Mutating a nanobody against a barstar domain protein

The target is a Flavobacteriaceae protein containing a barstar (barnase inhibitor) domain, and the sequence here may be only part of it. The site spans a helix, the neighbouring strand and several loops, including a stretch near the N-terminus.

Target sequence: MKDKPISKNSKRKIFINGNICHNREDFWNAYTKEIDPESAKHFGKNLDAFNDAISAAGPGYPGECTIEITGTENLNKIFGTENFQYIIELLTKADFVDLITQEN

Starting nanobody (VHH): ELQLVESGGGLVQAGGSLTVSCAASGSGFRIQKEGWSRQAPGKERELVAEIGSRGRTNYADTVKGRFTISRDNAKNTLYLQMNSLKPEDTAMYYCAAHAVNMRTGVTSTYWGQGTQVTVSG

Structure prediction before any mutation:
């Protein structure tokens, strides 16, 4: 039985299946497919660009949303632990994002 | 494991005030969102208030203007200040946190065991 969340989430949902990613580019491409196309068009598809998108609403900004990421075990391998922790840290600091992640 | 322990519940007269607290312990976790929910006998648990990592708050309509959620990061403690209490505020109050295990990157929701608030009168 799944634990109840703190509150019901009515925000737009972004889903990224990390299990099928083979490299960092696969992750960035999966992300950009889920956001506004005009914003995605100018997104640099790297950690610095992601920081700008999340922290300063730059290109790649997802808006108010729930982001669900599966396959964190695989993503840790792809990015390395430090870089994936950085991604998670950015998302957890963003009040406009509800982050849900699963190992597989 | 991230552990949450509530305290400060008790009996209070209608119109009175009470503060409940939630102390969080456990290393390697980053809390994204935390809050208070309550459950009265025979009713479903309902959100009362929540606060995000940057301080953005949200309140149930039934408590707006009367309750204030806050967090002391130095003490790793969440508070709910309840003013102008009414008998219908009587419930078990639960602290909850949505947090990420920073080693694995996996998120979960953690719940305390609750503290009883009873408003007489």
């Amino acid at each position: 039985m799944k634990d109840k969340p703190i509150s019901k989430n009515s925000k737009r949902k972004i889903f990224i299946n990390g299990n099928i990613c083979h490299n960092r580019e696969d992750f960035w491409n999966a992300y950009t497919k889920e956001i506004d196309p005009e914003s995605a068009k100018h997104f640099g598809k790297n950690l610095d660009a992601f920081n700008d998108a999340i922290s300063a609403a730059g290109p790649g900004y997802p808006g108010e949303c729930t982001i669900e990421i599966t396959g964190t075990e695989n993503l840790n391998k792809i990015f390395g632990t430090e870089n994936f922790q950085y991604i998670i840290e950015l998302l957890t600091k963003a009040d406009f994002v509800d982050l849900i992640t699963q190992e597989n | 494991e991230l552990q949450l322990v509530e305290s400060g519940g008790g009996l209070v007269q209608a119109g009175g005030s009470l503060t409940v607290s939630c102390a969080a312990s456990g290393s390697g976790f980053r809390i994204q969102k935390e809050g208070w929910s309550r459950q009265a006998p025979g009713k479903e648990r309902e959100l009362v208030a929540e606060i995000g990592s940057r301080g953005r708050t949200n309140y149930a309509d039934t408590v707006k203007g009367r309750f204030t959620i806050s967090r002391d990061n130095a003490k790793n403690t969440l508070y709910l200040q309840m003013n102008s209490l009414k008998p219908e505020d009587t419930a078990m109050y639960y602290c909850a946190a949505h947090a990420v295990n920073m080693r694995t990157g996996v998120t979960s929701t953690y719940w305390g065991q609750g503290t009883q608030v009873t408003v007489s009168g």

All structures and binding effects here are computed, not measured. Residues are numbered sequentially along each chain, not by an antibody scheme. Each step makes one mutation in the reference, meaning the best design so far.

If you try T109H in the binder, what would you anticipate for binding? A predicted decline. Thr109 in CDR3 only grazes target residues Asp3 to Ile6, whereas histidine hydrogen-bonds to Asp3 and rests against Asp3, Lys4 and Pro5. These added contacts do not explain the decline.

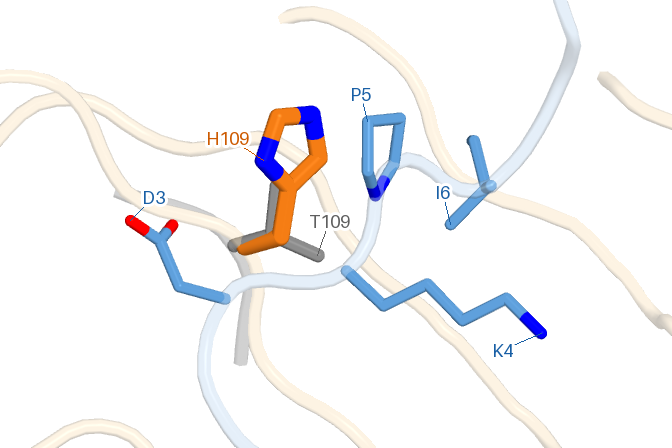
T109H is shown with target Asp3, Lys4, Pro5 and Ile6, with the old side chain gray, the new one orange and target residues blue. The close-ups each come from a single predicted structure, whose polar contacts are dashed; a bond that most other predictions lack is treated as absent in the text.

Is the interaction likely to be reinforced by V100T? No, it is predicted to be severely undermined. Val100 in CDR3 sits against Ile88 and Thr92 of the target helix, and the variant cannot be placed reliably. Threonine is similar in shape but swaps a methyl for a hydroxyl, suggesting that this spot needs a nonpolar group.

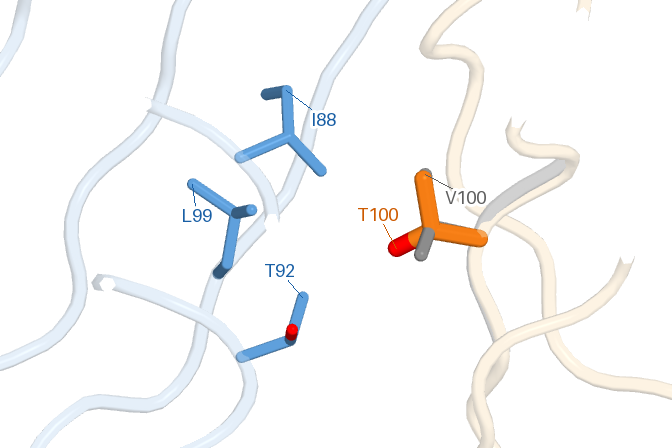
V100T is shown with target Ile88, Thr92 and Leu99.

How does the E50G variant fare against the reference? It fares far worse in the prediction. Glu50 in CDR2 hydrogen-bonds to target Ser7, and with glycine no dependable binding arrangement emerges. Losing that bond, or loosening the binder's backbone, may be responsible.

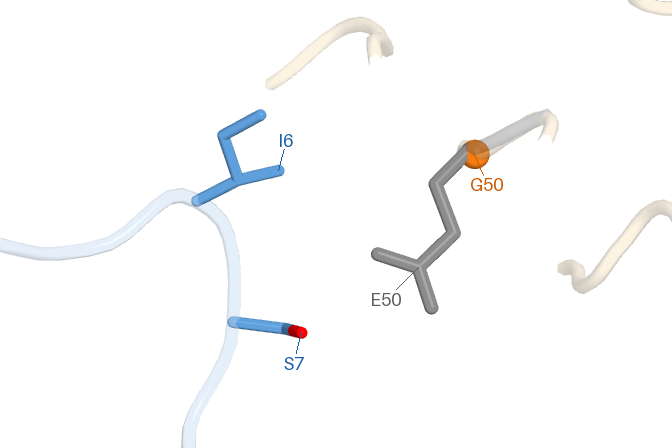
E50G, laid onto the earlier design's pose, is shown with target Ile6 and Ser7.

What happens if we go with R56H? Predicted binding gets weaker. Arg56 in CDR2 lies near the like charge of target Lys11, but forms a salt bridge with target Glu64, leans on Asp95 and bonds to it through the binder backbone. Histidine, shorter and mostly neutral, keeps only a faint touch on Asp95.

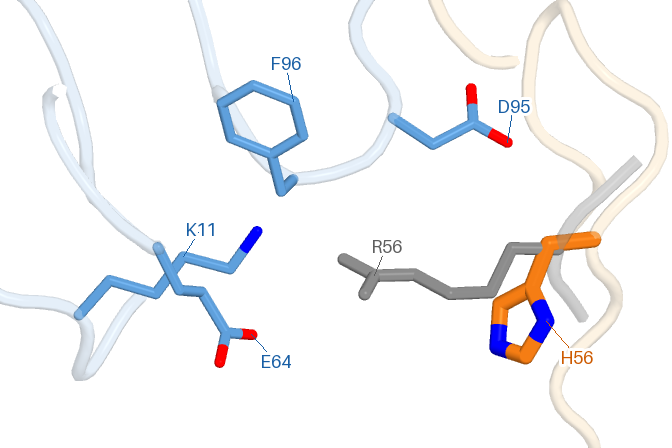
R56H is shown with target Lys11, Glu64, Asp95 and Phe96.

What would you expect from S53A? A predicted improvement, making this the new reference. Ser53 in CDR2 hydrogen-bonds to target Asp95 and the Thr92 backbone, while alanine keeps only its own backbone bond to Asp95. Binder His98 also gains contact with target Pro5. Perhaps the hydroxyl's bonds do not repay the cost of removing it from water.

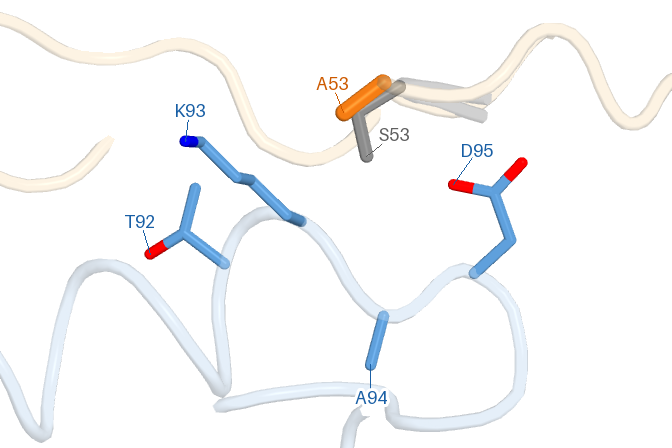
S53A is shown with target Thr92, Lys93, Ala94 and Asp95.

Is R54Q likely to strengthen the interaction? Yes, it is predicted to, and the mutation is carried forward. Arg54 in CDR2 lies against target Lys93; glutamine lies against target Asp95 instead and retains the backbone hydrogen bond to it. Removing a positive charge beside a lysine plausibly helps.

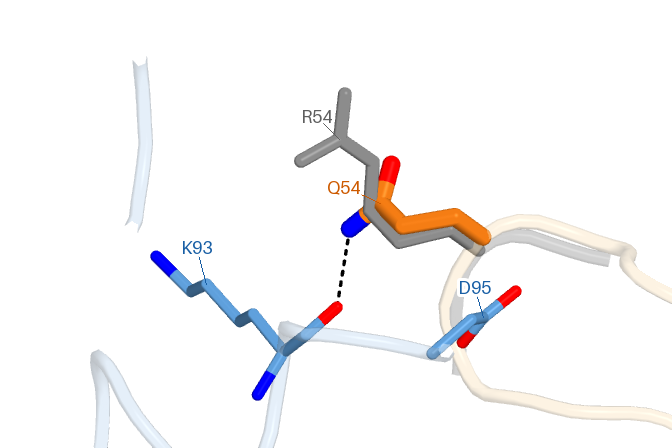
R54Q is shown with target Lys93 and Asp95.

How does T107V compare with the reference? Its modelled binding is far worse. Thr107 in CDR3 nestles against Leu99 and Thr101 of the target strand, hydrogen-bonding to Thr101 through both backbone and hydroxyl. The valine variant has no trustworthy placement, so blaming the missing hydroxyl is an inference.

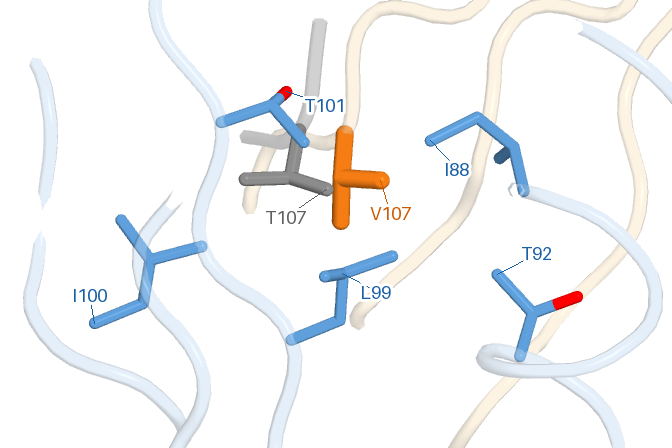
T107V is shown with target Ile88, Thr92, Leu99, Ile100 and Thr101.

What does K33T do to binding? It weakens it, by prediction. Lys33 in CDR1 forms a salt bridge with target Asp98, while threonine merely brushes target Ile6. The bridge appears to outweigh any repulsion from the target's nearby Lys11.

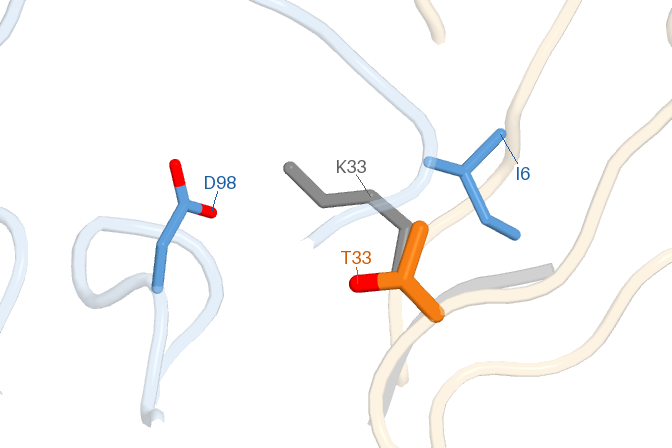
K33T is shown with target Ile6 and Asp98.

If you try H98F, what outcome would you anticipate? A computed decline. His98 in CDR3 hydrogen-bonds to the backbone of target Leu99. Phenylalanine touches Leu99 but has no ring nitrogen to make that bond, and binder Gln32 also loses its bonds to the target backbone at Leu91 and Val97. Nonpolar contact seems a poor substitute here.

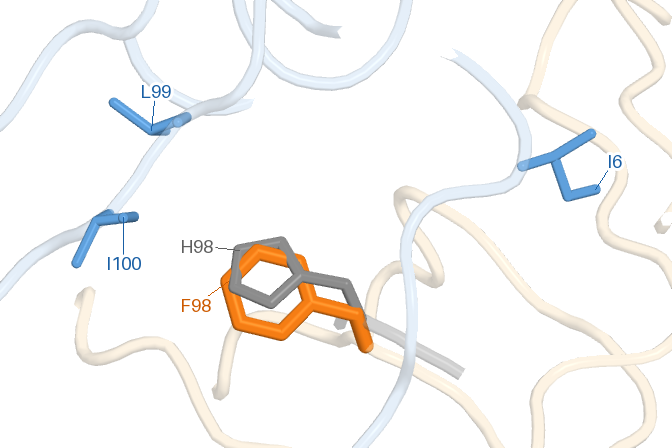
H98F is shown with target Ile6, Leu99 and Ile100.

Is the interaction likely to be reinforced by K33H? No, it is expected to be undermined. Histidine only skims target Ile6 and Asp98, probably being too short and too weakly charged to replace lysine's salt bridge. Binder Thr104 also loses its backbone bond to target Asn76.

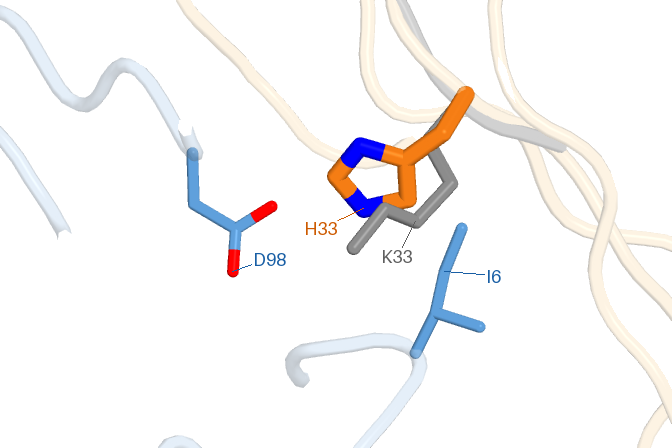
K33H is shown with target Ile6 and Asp98.

How does the G55K variant fare? About equally in the prediction, so the reference keeps glycine. Either residue at this CDR2 position bonds to target Asp95 through its backbone, and the lysine side chain adds no contact.

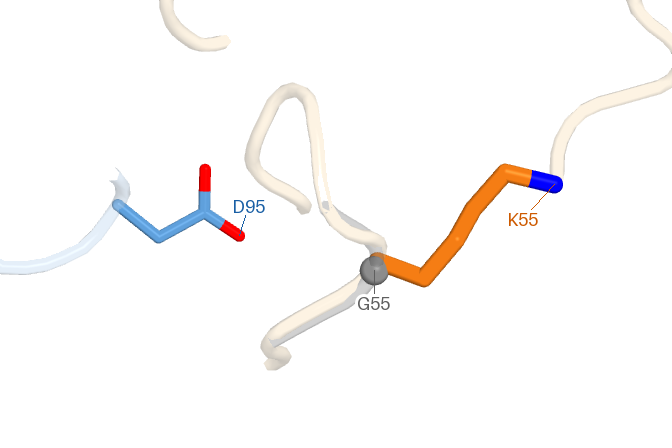
G55K is shown with target Asp95.

What happens if we go with R30L? Predicted binding improves, and this becomes the reference. Arg30 in CDR1 forms a salt bridge with target Glu89 and touches Thr92; leucine lies across Glu89, Thr92 and Lys93. Covering the carbon-rich parts of these helix side chains may be worth more than the charge pair. The gain comes even though binder Met102 loses contact with target Glu89, and binder Thr104 its bond to target Asn76.

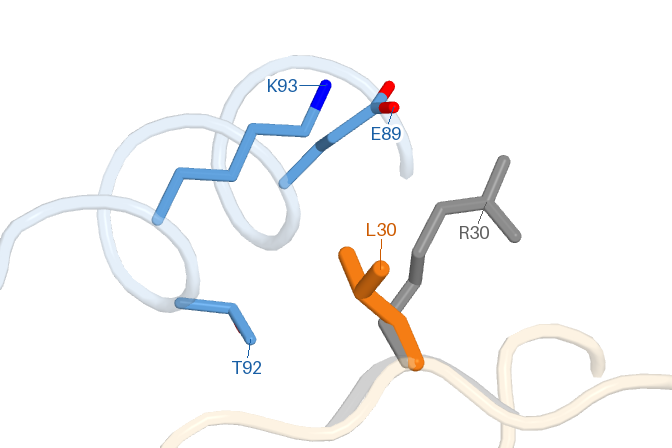
R30L is shown with target Glu89, Thr92 and Lys93.

What would you anticipate from T107Q? A steep predicted decline. Threonine's fit against target Leu99 and Thr101 gives way to a complex too uncertain to interpret. Glutamine can hydrogen-bond, but is probably too long to do so where the hydroxyl does.

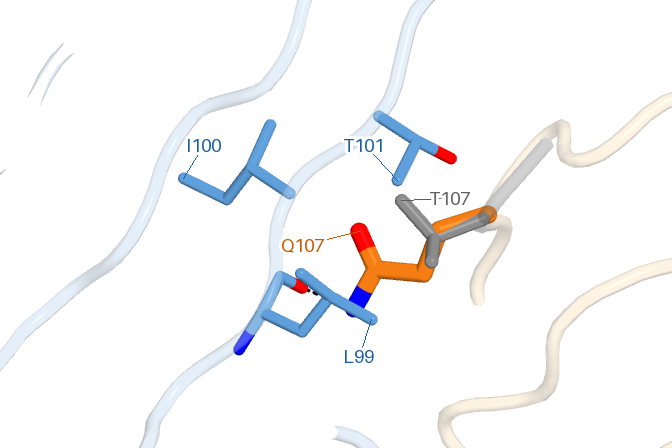
T107Q is shown with target Leu99, Ile100 and Thr101.

Is T107V likely to reinforce the interaction now that the reference carries Leu30? No, predicted binding is again far weaker. Valine preserves the packing against target Leu99 and Thr101 and the bond from its own backbone, but lacks the hydroxyl's bond to the Thr101 backbone. Binder Gln32 and Lys33 also lose bonds to the target backbone. Since the side chains are so alike in shape, this points to the hydroxyl as an anchor.

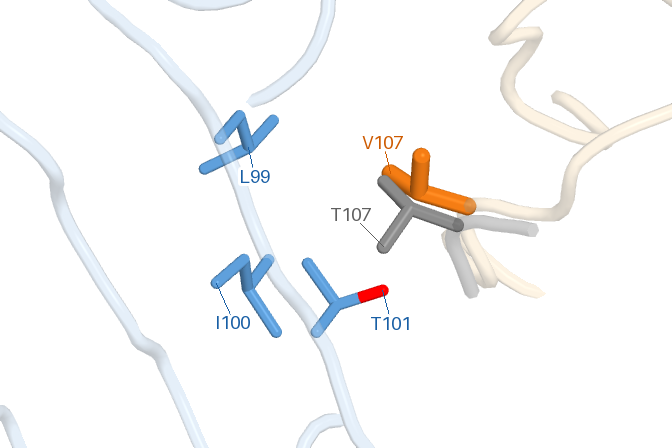
T107V is shown with target Leu99, Ile100 and Thr101.

How does K33N fare against the reference? Far worse, as modelled. In this reference, binder Lys33 pairs with target Asp98, touches Asp95 and hydrogen-bonds to the backbone of Asp95 and Val97. Asparagine manages just a glancing contact with target Pro5. Like threonine and histidine, it seems to lack the necessary reach and charge.

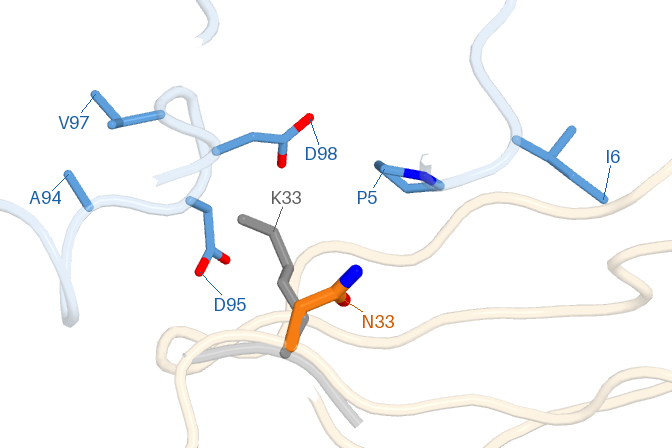
K33N is shown with target Pro5, Asp95, Val97 and Asp98.

What happens to binding with R56N? It is predicted to get much weaker. Asparagine keeps arginine's contacts with target Asp95 and adds a hydrogen bond there, but the salt bridge to target Glu64 disappears, as do binder Lys33's bonds to the target backbone. Histidine also forfeits the bridge, which suggests that reaching Glu64 matters.

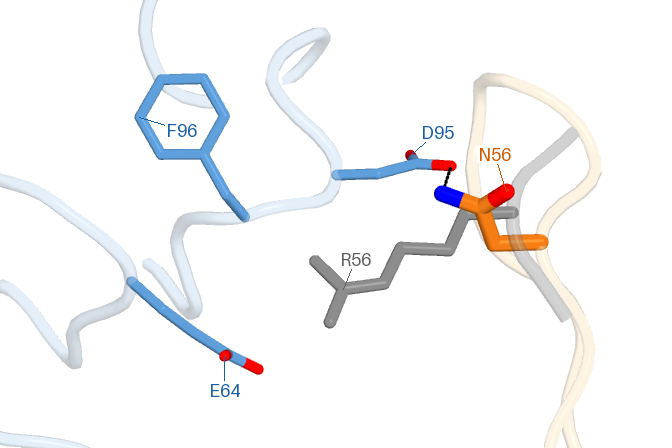
R56N is shown with target Glu64, Asp95 and Phe96.

If you try E34K, what would you expect? Essentially no predicted change, and the reference stands. Glu34 in CDR1 scarcely reaches target Ile6 and lysine makes no lasting contact, which probably explains why reversing the charge is tolerated.

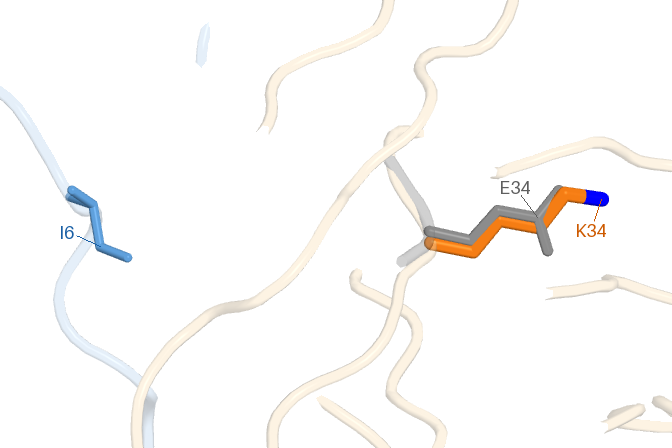
E34K is shown with target Ile6.

The best design in the series combines S53A, R54Q and R30L. It is predicted to bind far better than the start, with a confidently modelled interface.

Its sequence: ELQLVESGGGLVQAGGSLTVSCAASGSGFLIQKEGWSRQAPGKERELVAEIGAQGRTNYADTVKGRFTISRDNAKNTLYLQMNSLKPEDTAMYYCAAHAVNMRTGVTSTYWGQGTQVTVSG

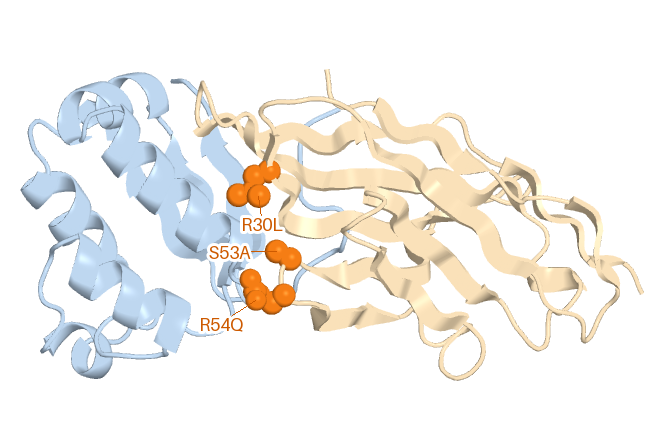
The final complex is shown with the target pale blue, the binder pale orange and the side chains that differ from the start as orange spheres.

Against this target, the predictions favor nonpolar binder side chains on the helix, with leucine at 30, valine at 100 and a small alanine at 53. Along the target strand they favor well-placed hydrogen bonds to the backbone, made by binder Thr107 and His98, alongside the untested Gln32. They favor long, positive side chains at binder 33 and 56, reaching target Asp98 and Glu64 respectively, but neutral glutamine at 54, near target Lys93. The backbone of binder 53 to 56 holds target Asp95, and binder 34 and 55 each tolerate lysine.

The predictions argue against shortening binder Lys33 or Arg56, removing the Glu50 side chain that meets target Ser7, putting a hydroxyl at binder 100 or histidine at 109, and trading the polar groups at binder 98 and 107 for packing alone.